# Mutating a nanobody against a STAS domain-containing protein

The target was a STAS domain-containing protein from Oceanispirochaeta.

Target sequence: MPPKKQEVLELSGNLDIRQAEDLHETLKKLSSGKTNIVLDFSKAEDIDFAIVQLLFSFKKSLADQKRKLIFKDVNEKVESKIILCDFKSLLQEN

Starting nanobody, numbered sequentially rather than by an antibody scheme: QVQLVESGGGLVQAGGSLRLSCAASGSIFSLYLMGWYRQAPGKQRDFLAVISTGGLKVYADSVKGRFTISRDNAKNTAYLQMNSLKVEDTAVYYCAAAYRGDFEFQYWGQGTQVTVSS

The two are predicted to dock like this:
């Protein structure tokens, strides 16, 4: 099957708790749709752990709908915090 | 109640650029998500982009990299910058608005025609 249409959420600057409400509302709107979602980090500089947790909750919500969340153009700062949060999540699931 | 008026459409050659504007009135603009859609003859209305109240941007993958949505809350205006236009982009372009937290756009402009010729 050819790939389904997808929508791209552009993330920029320092992603922290000050943007969390706006991001959460945006993710809820995307969750009510039908497409796979690309998170474009090309303009993102940093991310805090609260935002990473929000994105992982969103990933799980999409997975329950058989939809994919794709992380694109993640820089080293953001990548390291995503990896650390993922490792912590695995420890808690035990 | 929100009123939306699009402008900036017209005839442009393929490869060219246009900037669409959406002027809003009748409510507090900063509390609304702003979106752009288009509809070609005989086709359903297609989503292009939305910008949140805080400036988060979502695009249809088909236009990402060519189209840029933005907003100016001081001027109560949303914009769609369209670059590298193709004949396939020929359509009526609509601005839309939704109050924060709503799933659907409630307010729509009358549309502006964009025609891309080769």
């Amino acid at each position: 099957m050819p790939p389904k249409k997808q929508e791209v959420l552009e993330l920029s600057g320092n992603l922290d708790i000050r943007q969390a409400e706006d991001l959460h509302e945006t993710l809820k709107k995307l969750s009510s749709g039908k497409t796979n979602i690309v998170l474009d980090f090309s303009k993102a500089e940093d991310i805090d752990f609260a935002i990473v947790q929000l994105l992982f909750s969103f990933k799980k919500s999409l997975a329950d709908q058989k939809r994919k969340l794709i992380f694109k153009d993640v820089n080293e700062k953001v990548e390291s915090k995503i990896i650390l949060c993922d490792f912590k999540s695995l420890l808690q699931e035990n | 109640q929100v009123q939306l008026v699009e402008s900036g459409g017209g005839l442009v050659q393929a490869g060219g650029s246009l900037r669409l504007s959406c002027a809003a009135s009748g409510s507090i603009f900063s509390l609304y998500l702003m979106g752009w859609y288009r509809q070609a003859p005989g086709k359903q209305r297609d989503f292009l982009a939305v910008i949140s109240t805080g400036g988060l941007k979502v695009y249809a993958d088909s236009v990402k990299g060519r189209f840029t949505i933005s907003r100016d809350n001081a001027k109560n205006t949303a914009y769609l910058q369209m670059n590298s236009l193709k004949v396939e982009d020929t359509a009526v372009y609509y601005c839309a608005a939704a109050y924060r937290g709503d799933f659907e756009f409630q307010y729509w402009g009358q549309g502006t025609q964009v025609t891309v010729s080769s």

All structures and effects on binding described here were computed, not measured.

## Round 1: L31D + F103Y

The pair L31D + F103Y raised predicted affinity over the starting design and became the current lead. In CDR1, neither Leu31 nor its replacement Asp31 touched the target consistently. In CDR3, Tyr103 kept the backbone hydrogen bond that Phe103 had made to target Lys29. Both mutations made the nanobody's surface more polar, but the contacts did not explain the gain, and neither could be credited alone.

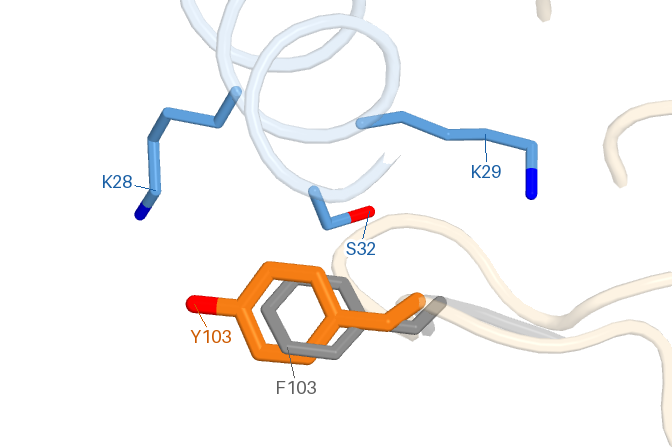
F103Y beside target Lys28, Lys29 and Ser32, with the old side chain in gray, the new one in orange and target residues in blue. These views use one predicted model apiece and draw its polar contacts as dashes; some don't hold up in repeat predictions, and the text doesn't count them.

## Round 2: Y103W + F105W

With Y103W + F105W in CDR3, the nanobody was less likely to bind, by the model, and the lead was kept. Trp103 only grazed target Lys29, losing the backbone hydrogen bond made by Tyr103. Trp105 rested against that lysine as Phe105 had, and the nanobody's Leu33 now joined it. The bulkier rings may have shifted the loop, although their separate effects were unknown.

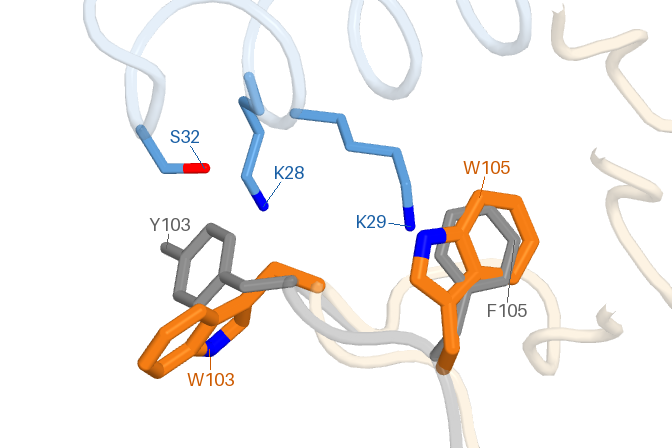
Y103W + F105W, shown with target Lys28, Lys29 and Ser32.

## Round 3: L56I + D102A

L56I + D102A brought a large predicted loss and was discarded. In the lead, Leu56 of CDR2 lay against Asp22, Leu23 and Thr26 on the target helix, whereas Asp102 of CDR3 hardly reached target Lys29. The variant could not be placed with confidence. Isoleucine branches closer to the backbone than leucine and may have fitted the helix poorly, but removing a negative charge near a lysine could also have mattered.

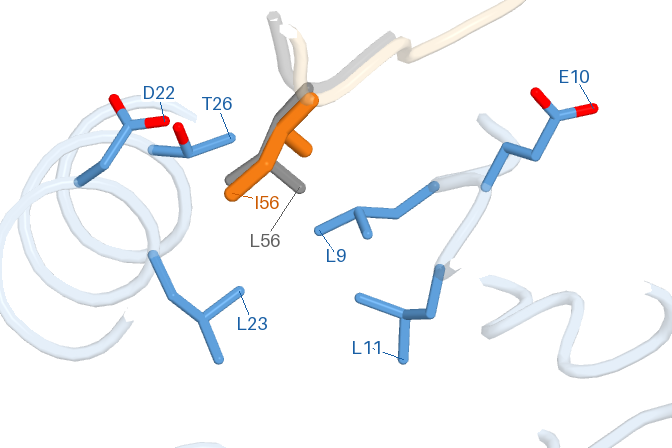
L56I among target Leu9, Glu10, Leu11, Asp22, Leu23 and Thr26.

## Round 4: G55Y + Y59R

Predicted affinity was far lower with G55Y + Y59R, both in CDR2, so neither was retained. Tyr55, like Gly55, made only marginal contact with target Asp22. Arg59 preserved the backbone pairing with target Val8, packed against it, and replaced the packing of Tyr59 on target Glu10 with a salt bridge. However, it also approached the like charge of target Lys72, while framework Lys64 lost its contact with Val8 and its salt bridges to target Glu10 and Asp40. The arginine plausibly displaced a lysine that already served this acidic patch, though losing the flexible glycine may have contributed.

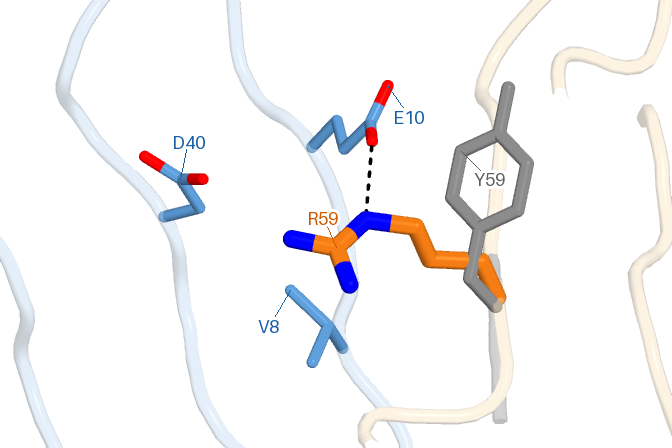
Y59R near target Val8, Glu10 and Asp40.

## Round 5: L33F

The CDR1 mutation L33F gave a large predicted gain and was carried forward in the new lead. Leu33 had scarcely reached target Lys29, but Phe33 lay across Glu25, Thr26 and Lys29 of the helix. CDR3 also engaged more closely: Arg100 packed against target Glu25, and Asp102 gained a backbone hydrogen bond to Lys29. Even charged side chains have nonpolar stems, and the broad ring probably covered these while helping to seat CDR3.

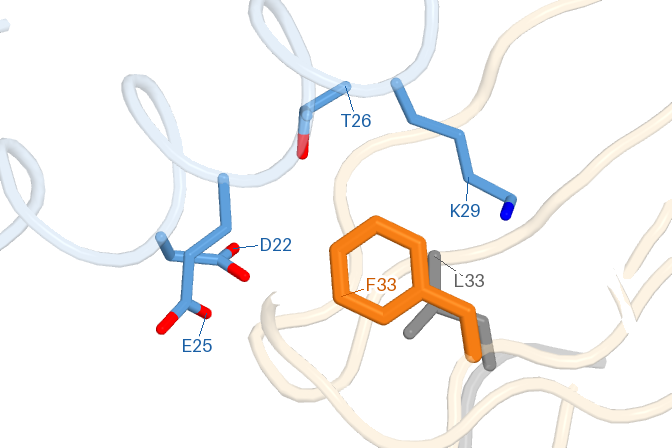
L33F beside target Asp22, Glu25, Thr26 and Lys29.

## Round 6: S52P

S52P in CDR2 made binding much less likely, by the model, and was rejected. Ser52 had hydrogen-bonded to target Asp22, whereas Pro52, with no donor to offer, leaned on target Thr26. Elsewhere, the nanobody's Tyr59 lost its packing on Glu10, Arg100 its packing on Glu25, and Asp102 its backbone bond to Lys29. Such scattered changes suggested that the rigid proline had disturbed the wider fit as well.

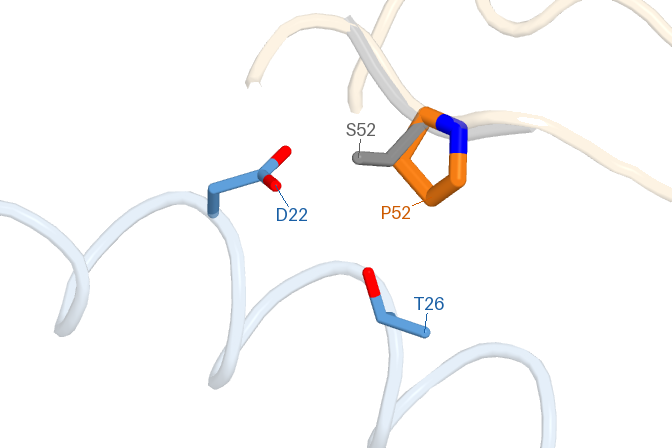
S52P with target Asp22 and Thr26.

## Round 7: Y59F

Y59F left predicted affinity essentially unchanged, and the lead kept its tyrosine. Phe59 reproduced both the backbone pairing with target Val8 and the packing against target Glu10. The hydroxyl therefore appeared dispensable, with the ring and main chain supplying the contacts.

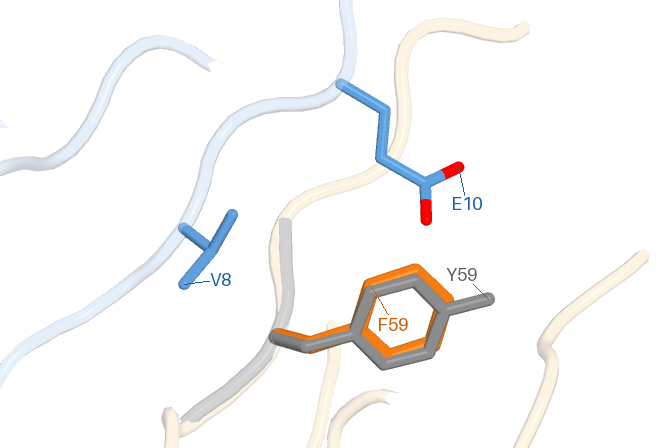
Y59F alongside target Val8 and Glu10.

## Round 8: Y59V + F105N

A large predicted loss followed Y59V + F105N, which was not adopted. The lead's Tyr59 had paired with target Val8 and covered Glu10, while its Phe105 rested on target Lys29. No reliable complex emerged for the variant. Each mutation removed an aromatic ring from a different part of the interface, so lost packing at either site could have been responsible.

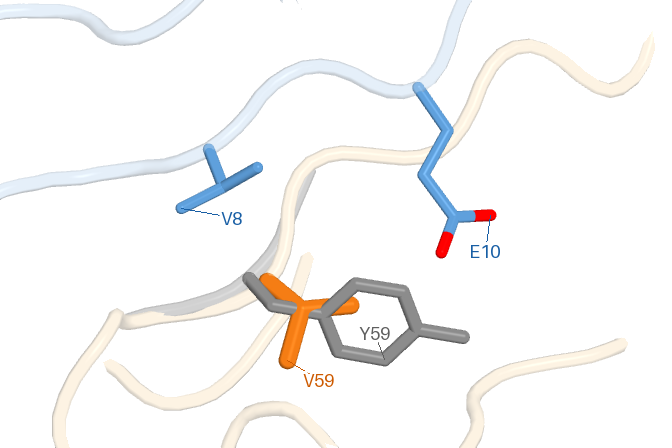
Y59V near target Val8 and Glu10, with the variant laid onto the earlier design's pose.

## Round 9: E104D

With E104D in CDR3, the nanobody was about as likely to bind as the lead, by the model, and Glu104 stayed. Both the old and new residues merely brushed target Lys29. Shortening a peripheral side chain while preserving its charge apparently mattered little.

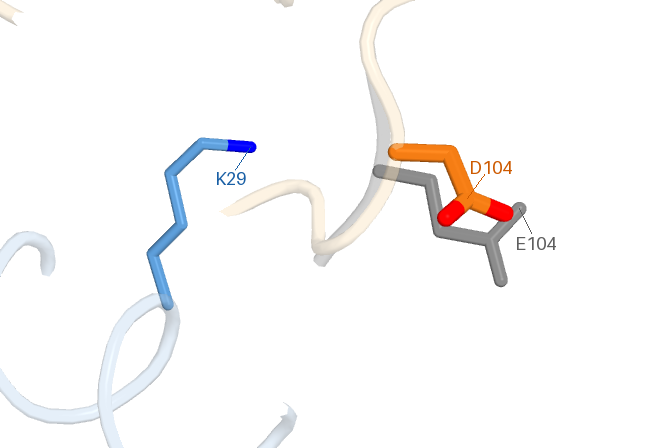
E104D next to target Lys29.

## Round 10: F33P + S52N

F33P + S52N sharply lowered predicted affinity and was set aside. In the lead, Phe33 covered target Glu25, Thr26 and Lys29, and Ser52 bonded to target Asp22; the variant's position on the target was uncertain. Proline lacks the reach of phenylalanine and constrains the backbone. Asparagine can donate a hydrogen bond, but its greater length may not have suited the site. The two effects could not be separated.

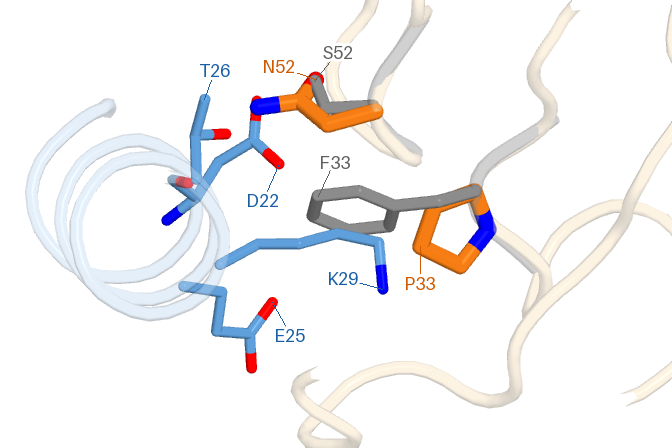
F33P + S52N superimposed on the earlier design's pose, with target Asp22, Glu25, Thr26 and Lys29.

## Round 11: F33T + K57Q

By the model, F33T + K57Q was far less likely to bind, and the lead stood. No dependable binding geometry was found. Lys57 of CDR2 had paired with target Glu10 through the backbone, which glutamine could in principle also do. That made the small threonine, unlikely to span the helix as Phe33 had, the stronger suspect, although the lost positive charge could not be excluded.

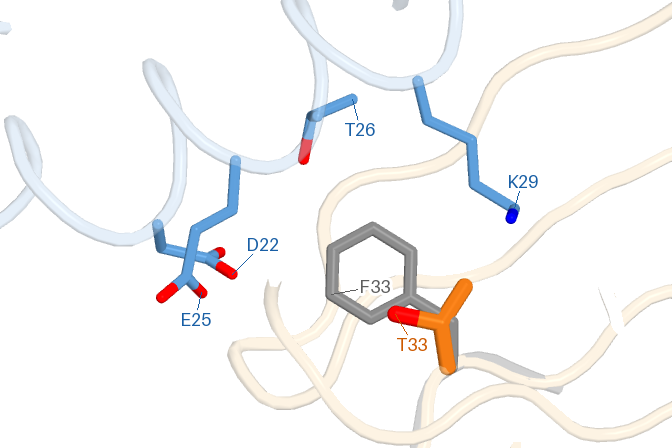
F33T placed in the earlier design's pose, near target Asp22, Glu25, Thr26 and Lys29.

## Round 12: F33I

On its own, F33I caused a large predicted loss and was dropped. The packing of Phe33 on target Glu25, Thr26 and Lys29 gave way to a complex too uncertain to interpret. Hydrophobicity alone was evidently insufficient. Since leucine had supported a defined complex in earlier designs, isoleucine's branching near the backbone may have been a liability beyond the missing ring.

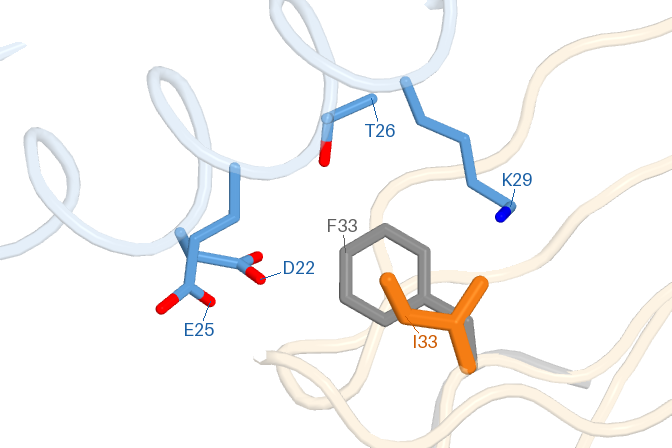
F33I overlaid on the earlier design's pose, beside target Asp22, Glu25, Thr26 and Lys29.

## Round 13: Y59S + R100F

Predicted affinity fell steeply with Y59S + R100F, leaving the lead in place. The nanobody's Tyr59 had lain along target Val8 and Glu10, and its Arg100 had both packed against and formed a salt bridge with target Glu25. The variant had no convincing placement. Serine offers little packing surface and phenylalanine cannot pair with a carboxylate, so either change might have accounted for the result.

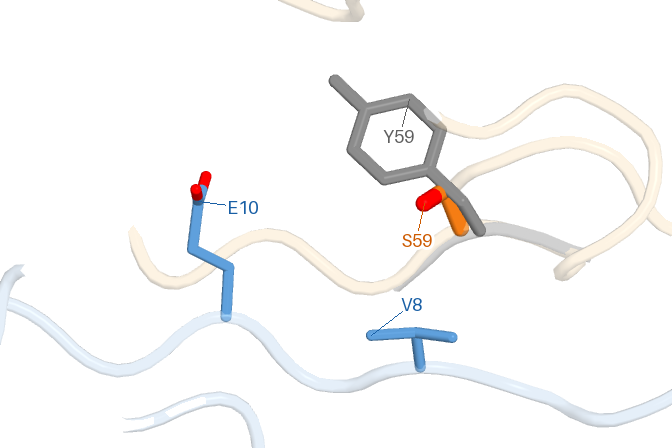
Y59S with target Val8 and Glu10.

## Round 14: F33W + S52R

The combination F33W + S52R was a large predicted loss and went no further. It enlarged both Phe33, which sat on the target helix, and Ser52, which bonded to nearby target Asp22, and the resulting complex was poorly defined. Although tryptophan remains aromatic and arginine complements aspartate in charge, crowding was a plausible cause. Whether Trp33 alone would be tolerated remained open.

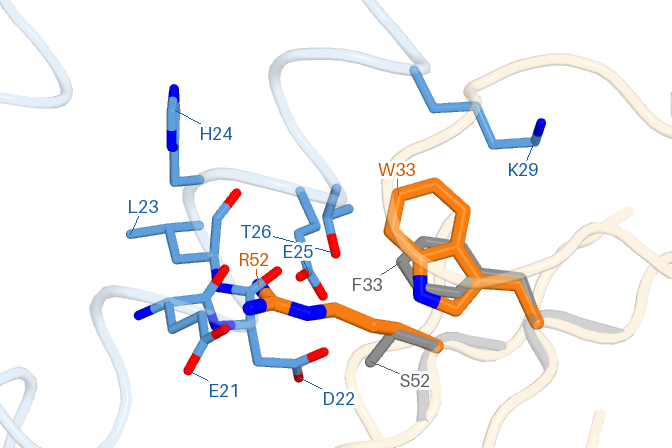
F33W + S52R laid onto the earlier design's pose, facing the target stretch from Glu21 to Thr26 and Lys29.

## Round 15: S52A + Y59V

S52A + Y59V left the nanobody much less likely to bind, by the model, and was not kept. Alanine removed the hydroxyl with which Ser52 had bonded to target Asp22, and valine removed the ring that had covered target Glu10. The variant could not be positioned reliably. As alanine adds no bulk, lost interactions seemed likelier than crowding at position 52, but Y59V had also featured in the predicted loss of round 8 and might have sufficed.

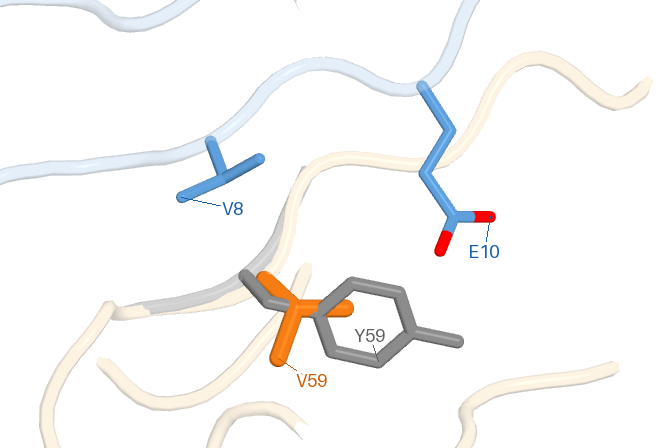
Y59V set into the earlier design's pose, with target Val8 and Glu10.

## Round 16: F105D

Predicted affinity was much lower with F105D alone, so Phe105 remained. Its ring had packed against target Lys29, and with aspartate no trustworthy arrangement was obtained. An opposite charge might seem a natural partner for lysine, yet the result suggested that this position needed nonpolar bulk, either to cover the lysine's stem or to support CDR3.

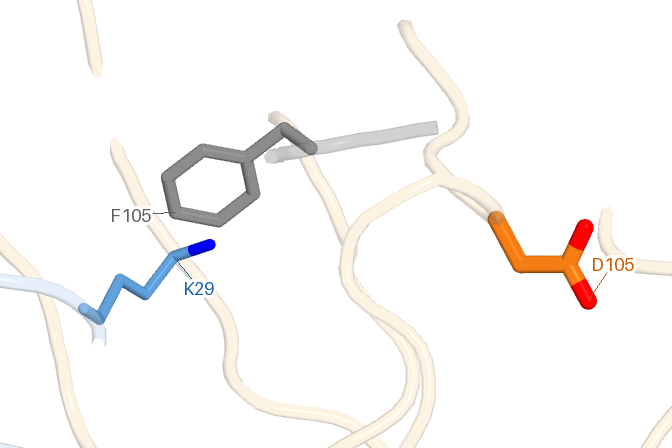
F105D beside target Lys29, with the variant superimposed on the earlier design's pose.

## Round 17: F33N + Y103S

F33N + Y103S produced a large predicted loss and was rejected. In the lead, Phe33 covered target Glu25, Thr26 and Lys29, while Tyr103 packed against target Lys28 and Ser32 and made a backbone hydrogen bond to Lys29. The variant's placement was unresolved. Small polar residues probably left too little surface against the helix, though neither mutation was tested separately.

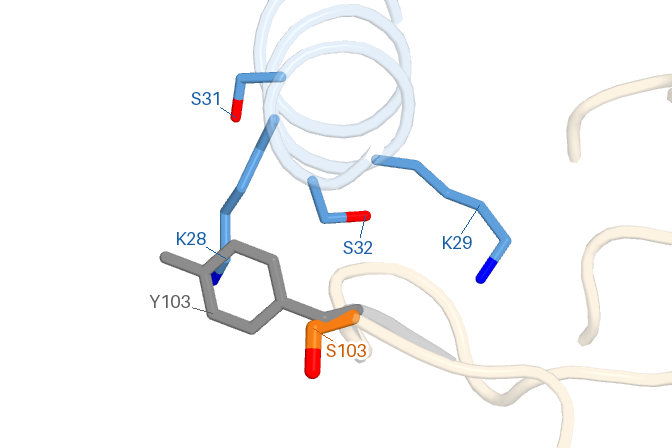
Y103S laid onto the earlier design's pose, near target Lys28, Lys29, Ser31 and Ser32.

## The resulting design

The best design was the lead from round 5, carrying L31D + L33F + F103Y. Its predicted affinity was far higher than that of the starting nanobody, and its interface was modelled with confidence.

Final sequence: QVQLVESGGGLVQAGGSLRLSCAASGSIFSDYFMGWYRQAPGKQRDFLAVISTGGLKVYADSVKGRFTISRDNAKNTAYLQMNSLKVEDTAVYYCAAAYRGDYEFQYWGQGTQVTVSS

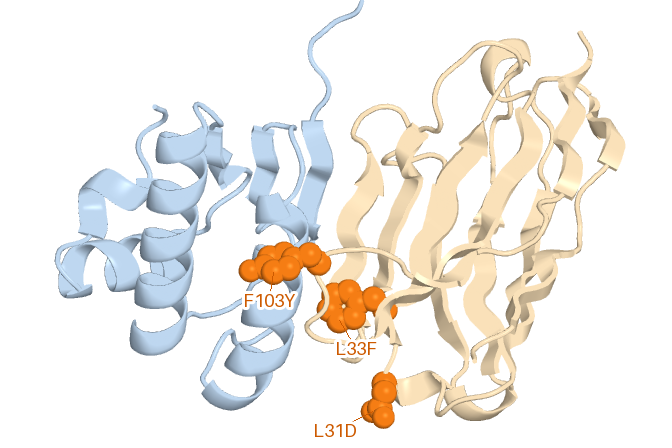
The whole final complex, with the target in pale blue, the nanobody in pale orange and the side chains that differ from the start as orange spheres.

## What the predictions favored

The predictions favored a binder that gripped both the target's helix and its neighbouring strand. On the helix, the clearest preference was for phenylalanine at nanobody position 33, covering Glu25, Thr26 and Lys29. Phe105 also packed on Lys29, Tyr103 lay against Lys28 and Ser32, and Arg100 supplied a positive partner for Glu25. Target Asp22 received hydrogen bonds from Ser52, Thr53 and the Gly54 backbone, with Leu56 packed alongside. A small donor seemed best suited to position 52, although only proline was tested there alone.

Along the strand, nanobody residues 57, 59 and 61 paired through their backbones with target Glu10, Val8 and Gln6. Position 59 accepted either tyrosine or phenylalanine, and Val58 provided nonpolar contact with target Leu9 and Leu30. Framework residues contributed too: Lys64 formed salt bridges with target Glu10 and Asp40, Asp46 formed one with Lys5, and Phe47 rested on Glu7.

Single mutations argued against isoleucine at nanobody position 33, proline at 52 and aspartate at 105, whereas position 104 accepted either acidic residue. Paired mutations cautioned, less firmly, against small residues in place of the interface rings, tryptophan at both 103 and 105, and an arginine at 59 competing with Lys64. Overall, the predictions favored aromatic packing on the stems of the target's charged residues, with the existing hydrogen bonds and salt bridges left intact.